Editing a nanobody against a PDZ domain-containing protein

The target is a PDZ domain-containing protein from Acidipila sp. EB88, possibly just one domain of it. The site lies mostly along strands, where hydrophobic side chains sit among polar and charged ones.

The target sequence: MAEFFGVHTRGGLLVTVVNAGSPAANAGLAAGDVIVRASNRPVNSRSALAHAIRIGKGDAIPLAVLRDHREFILTLLPEKRKKF

The starting nanobody: QVQLVESGGGLVQAGGSLRLSCAASGYTSSIDWMGWYRQAPGKERELVAGIDLNIDVTYYADSVKGRFTISRDNAKNTVYLQMNSLKPEDTAVYYCAAQDARRRFTLYWGQGTQVTVSS

Predicted structure:
Amino acid sequence: MAEFFGVHTRGGLLVTVVNAGSPAANAGLAAGDVIVRASNRPVNSRSALAHAIRIGKGDAIPLAVLRDHREFILTLLPEKRKKF
Amino acid sequence: QVQLVESGGGLVQAGGSLRLSCAASGYTSSIDWMGWYRQAPGKERELVAGIDLNIDVTYYADSVKGRFTISRDNAKNTVYLQMNSLKPEDTAVYYCAAQDARRRFTLYWGQGTQVTVSS
Repeated sequence: MAEFFGVHTRGGLLVTVVNAGSPAANAGLAAGDVIVRASNRPVNSRSALAHAIRIGKGDAIPLAVLRDHREFILTLLPEKRKKF
Repeated sequence: QVQLVESGGGLVQAGGSLRLSCAASGYTSSIDWMGWYRQAPGKERELVAGIDLNIDVTYYADSVKGRFTISRDNAKNTVYLQMNSLKPEDTAVYYCAAQDARRRFTLYWGQGTQVTVSS
């Protein structure tokens, strides 16, 4: 299951659904949020976010998020590599 | 309201070290994230290092990994940035930022402290 669903917009990646128990939910992401940056990189697509996560190699990713016209930081913990 | 006071900037030769401090004061009981940004002339402000104070997880920009360390004093809402093996490209104004959990949409900023690394 994807950790959230989002659509490309001119201003960033609009979050449309956040699955309960996902890394996105644990970070505090909510439907209606717009992700504008990840790890100092502008993002406006799921592929751009996935790229930032790959570059981070599983480490925590600071997301810059717009909610109610204000930008703030959420810490995304990607799921770690499978232990088994 | 939260006030942030940075200290520790200055002029240093390449290869040297500096330690920046950022003390948060005011209504600090619900600060959940603190970080260091920098802005060099002609460049955008970039996040250098951050720490999530609820889960004790750190982030570093690739350009500073292995050289910079963010840490905190749990008792004082103070974070530090230990900067080792400094390079001329680290020259920038360094800003502290803090985020209040009760006002999740509010980032507070310090006034900035200049770091200049001479070659």

Numbering is sequential along each chain. Every structure and every effect on binding here is computed, not measured.

At the start, the binder's CDR2 meets target S39, P62, T75 and L77, while its CDR3 meets target R67, R70, F72 and I73. Each trial edits the best design so far, the incumbent.

What happens to affinity when N54->G + F105->E is introduced into the binder? Predicted affinity holds steady, and the incumbent stays. Position 54 in CDR2 has no lasting target contact either way. In CDR3, glutamate keeps target R67 and R70, loses F72 and approaches the like-charged D68. Attraction to the arginines may offset those costs, though the edits are not tested separately.

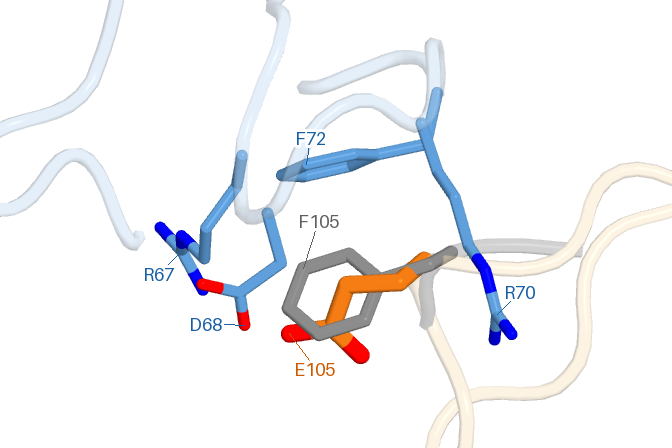
F105->E beside target R67, D68, R70 and F72, with the old side chain gray, the new one orange and target residues blue. Dashes in these pictures mark polar contacts in a single prediction; the text follows the consensus of the predictions, so the two can differ.

Which way, if any, does binding move with L107->Y? Neither way, by prediction. This CDR3 leucine only grazes target E71 and I73, whereas tyrosine lies against F72 and I73. The fuller contact brings no evident benefit, and the edit is dropped.

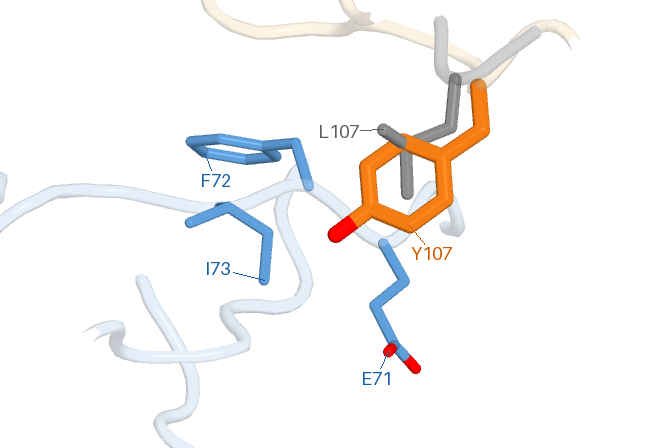
L107->Y with target E71, F72 and I73.

Does the nanobody bind better with Q99->F? No, it is predicted to bind far worse. In CDR3, glutamine rests against target I73 and hydrogen-bonds to its backbone. The variant cannot be placed reliably, so the reason is an inference: a phenyl ring cannot supply that bond and may crowd the strand.

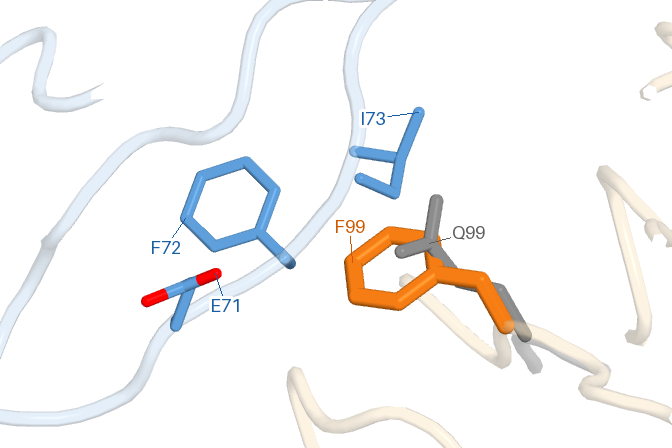
Q99->F laid onto the earlier design's pose, with target E71, F72 and I73.

Does V57->H undermine what the incumbent does well? Yes, predicted binding suffers badly. This CDR2 valine touches target L77, and with histidine no dependable arrangement emerges. A larger, more polar ring may fit poorly where a compact hydrophobic group sits.

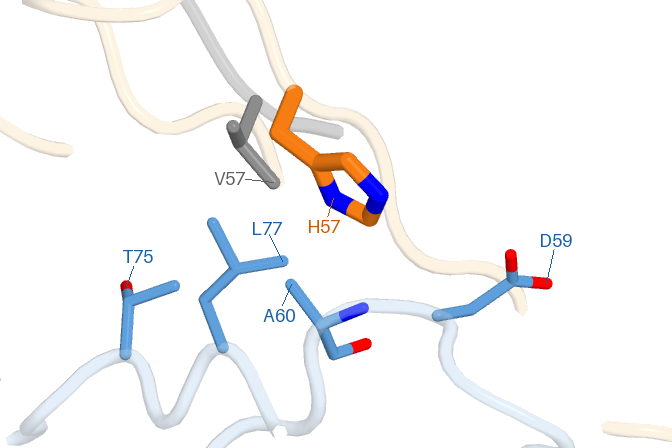
V57->H with target D59, A60, T75 and L77.

What does Y59->W do to affinity? Predicted affinity rises, and this variant becomes the incumbent. The CDR2 tyrosine lies against target S39 and P62; tryptophan keeps both and reaches N40. Its broader ring plausibly covers this patch more fully, even though binder V57 loses touch with target L77.

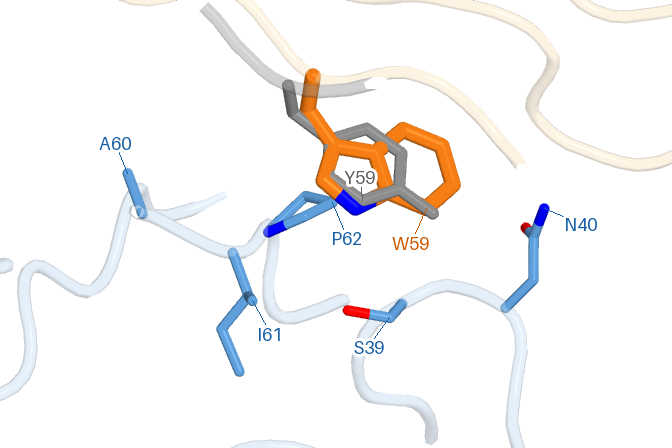
Y59->W with target S39, N40, A60, I61 and P62.

Does R103->L shift binding in either direction? No shift is predicted, and the edit is left behind. Neither side chain at this CDR3 position keeps a contact with the target, which probably explains why removing the charge matters so little.

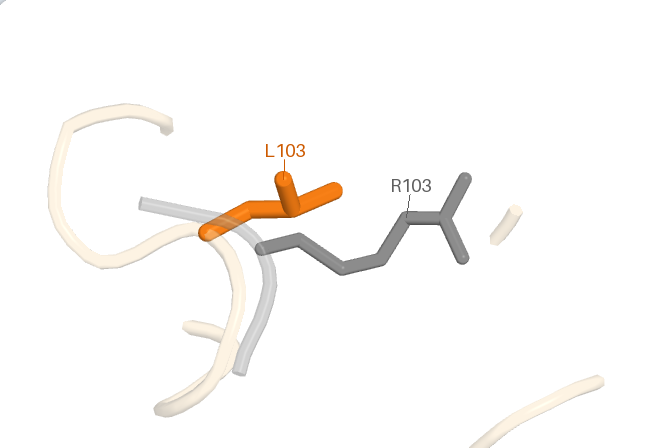
R103->L, with no target residue close enough to draw.

Is binding better with L107->Y now that binder W59 is in place? No, it is predicted to be about the same. Leucine skims target E71 and F72, while tyrosine settles against F72, and binder F105 gains a backbone hydrogen bond to target R70. Again, added contact does not displace the incumbent.

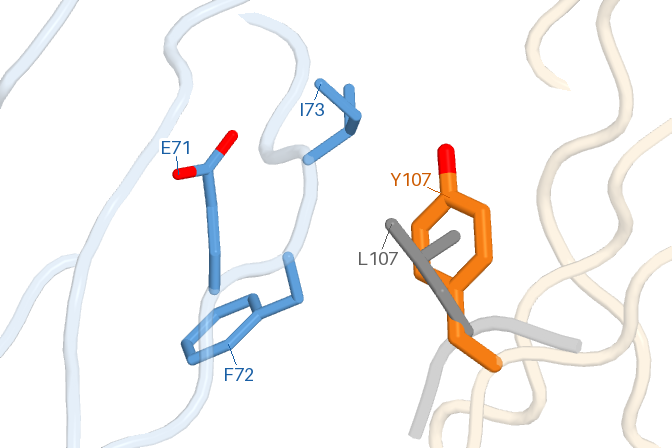
L107->Y beside target E71, F72 and I73.

Does V57->K + W59->L weaken the incumbent's hold? Yes, severely, in the prediction. In the incumbent, V57 meets target A60 and W59 covers target S39, N40 and P62; the variant has no trustworthy placement. A long charged chain at 57 or the loss of the broad ring at 59 could be responsible, or both.

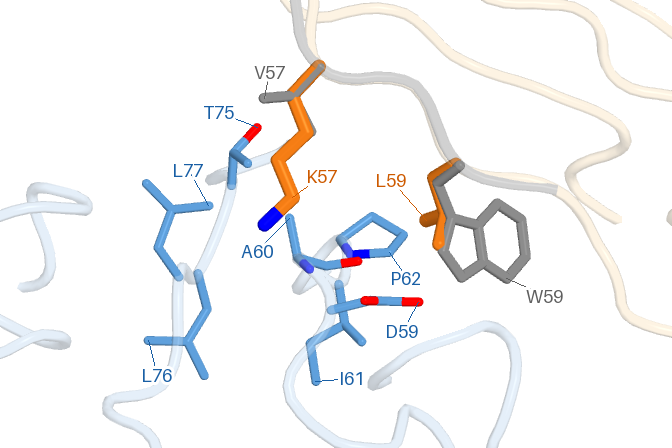
V57->K + W59->L laid onto the earlier design's pose, with target residues including A60, P62, T75 and L77.

What happens to affinity with F105->W? Computed affinity holds steady, so phenylalanine stays. The binder's ring contacts target R67 and F72 before the edit, and F72 and L74 after it. The extra bulk seems simply to exchange one neighbour for another.

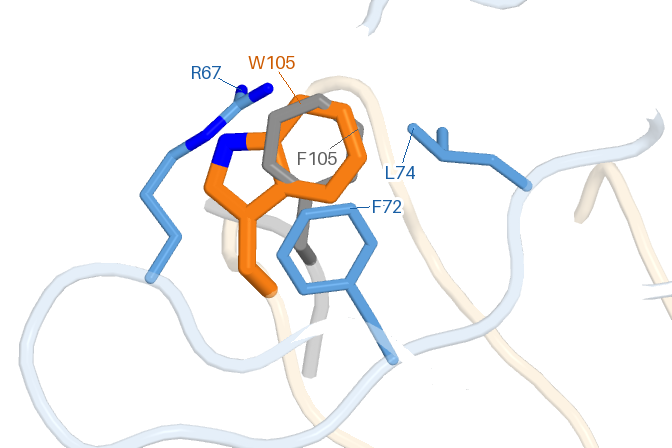
F105->W with target R67, F72 and L74.

In which direction, if any, does V57->L take binding? Sharply downward, by prediction. Valine sits against target A60, but the leucine variant finds no convincing position. Since leucine is also hydrophobic, size or branching probably matters here, a reading that fits the histidine and lysine variants too.

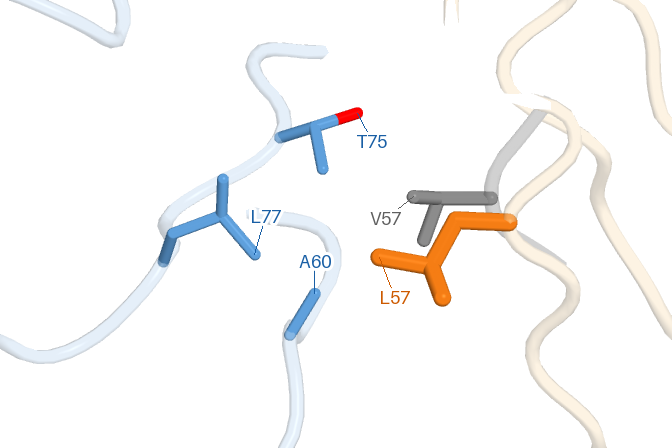
V57->L with target A60, T75 and L77.

Does the nanobody bind better with D52->Y? No, modelled binding is far worse. This CDR2 aspartate nestles against target T75 and hydrogen-bonds to it. With tyrosine the complex is too uncertain to read, but the ring is probably too large for that close polar contact.

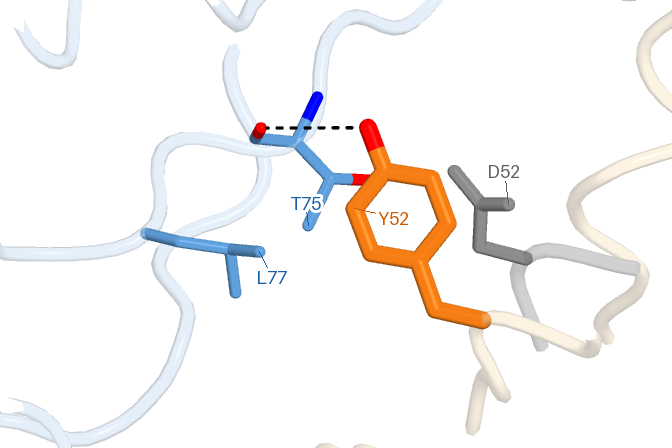
D52->Y with target T75 and L77.

Does D52->N undermine the incumbent? No, it builds on it, improving predicted binding, and is carried forward. Asparagine keeps both the contact and the hydrogen bond with target T75, so contacts alone do not explain the gain. A neutral amide of similar size may be cheaper to bury than a charged carboxylate.

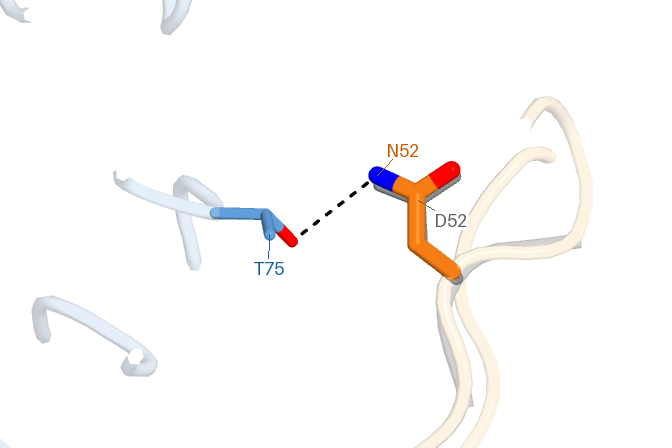
D52->N with target T75.

What becomes of affinity with the reversal W59->Y? Predicted affinity falls, and tryptophan stays. In this incumbent it hydrogen-bonds to target S39 and spreads across S39, N40, I61 and P62. Tyrosine touches only S39 and P62 and lacks that bond, supporting the idea that coverage matters.

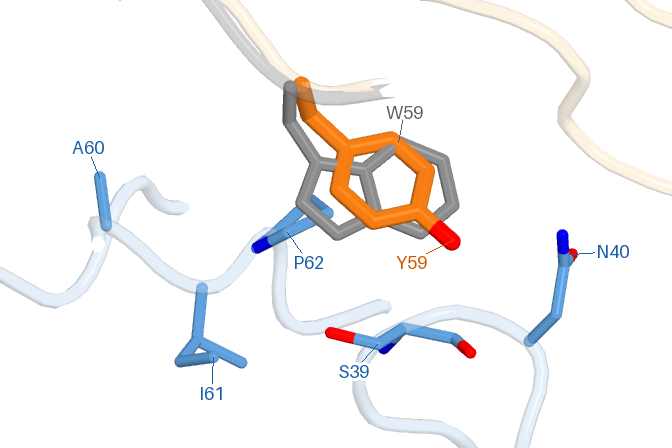
W59->Y with target S39, N40, A60, I61 and P62.

Which way, if any, does binding go with I55->L + F105->P? Upward in the prediction, and both edits join the incumbent. In CDR2, leucine keeps isoleucine's contact with target L77 and adds T75. Proline keeps target F72 but gives up R67, while binder R104 meets target R70 and binder T106 loses its hydrogen bond to that residue. A better CDR2 fit or a stiffer CDR3 could help, but neither edit can be credited alone.

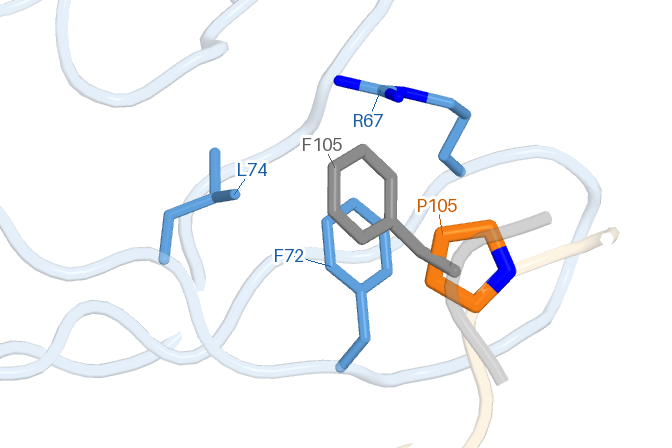
F105->P with target R67, F72 and L74.

Is the target bound better with W59->Y + P105->R? No, predicted binding is worse, and the incumbent stands. Tyrosine trades tryptophan's hydrogen bond with target S39 for one with N40 and covers less of the patch. Arginine keeps target F72 but brings positive charge near target R67. Since W59->Y already costs something alone, the arginine's share is unclear.

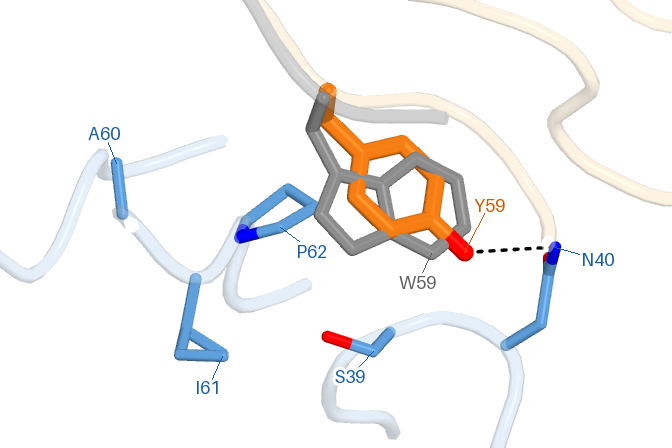
W59->Y beside target S39, N40, A60, I61 and P62.

Does L107->S undercut what the incumbent does well? No, predicted binding improves, and the edit is kept. Serine, like leucine, only brushes target E71 and F72. Elsewhere, binder R104 leaves the like-charged target R70 for F72 and L74, binder P105 gains target R67, and binder L55 loses target L77. The benefit may be indirect, with a small polar residue letting CDR3 settle differently.

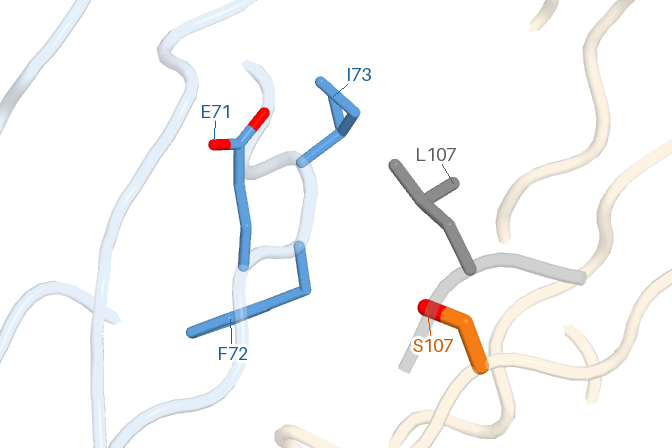
L107->S with target E71, F72 and I73.

The best design overall carries D52->N + I55->L + Y59->W + F105->P + L107->S. It is predicted to bind far better than the start, and its interface is modelled with confidence.

Its sequence: QVQLVESGGGLVQAGGSLRLSCAASGYTSSIDWMGWYRQAPGKERELVAGINLNLDVTWYADSVKGRFTISRDNAKNTVYLQMNSLKPEDTAVYYCAAQDARRRPTSYWGQGTQVTVSS

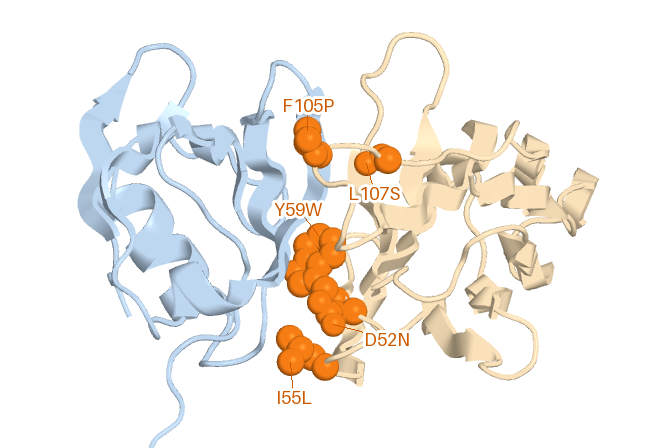
The final complex, with the target pale blue, the binder pale orange and side chains that differ from the start as orange spheres.

So what does this target want from a binder? In CDR2, the predictions favor a broad tryptophan ring at 59 over target S39, N40 and P62, a compact valine at 57 beside target A60, and a small neutral hydrogen-bonding residue at 52 against target T75. In CDR3, they favor glutamine at 99, bonded to the backbone of target I73, and a small serine at the peripheral 107. Leucine at 55 and proline at 105 are favored as a pair, although 105 tolerates quite different side chains.

Other binder contacts support the modelled interface but go untested: W33 with target I73, L47 with target N40 and P62, D62 in a salt bridge with target R41, R104 with target F72 and L74, and T106 hydrogen-bonded to target R70.

The predictions argue against anything larger than valine at binder position 57, aromatic rings at 52 or 99, and a smaller side chain at 59. Extra aromatic bulk at 105 or 107 brings no predicted gain.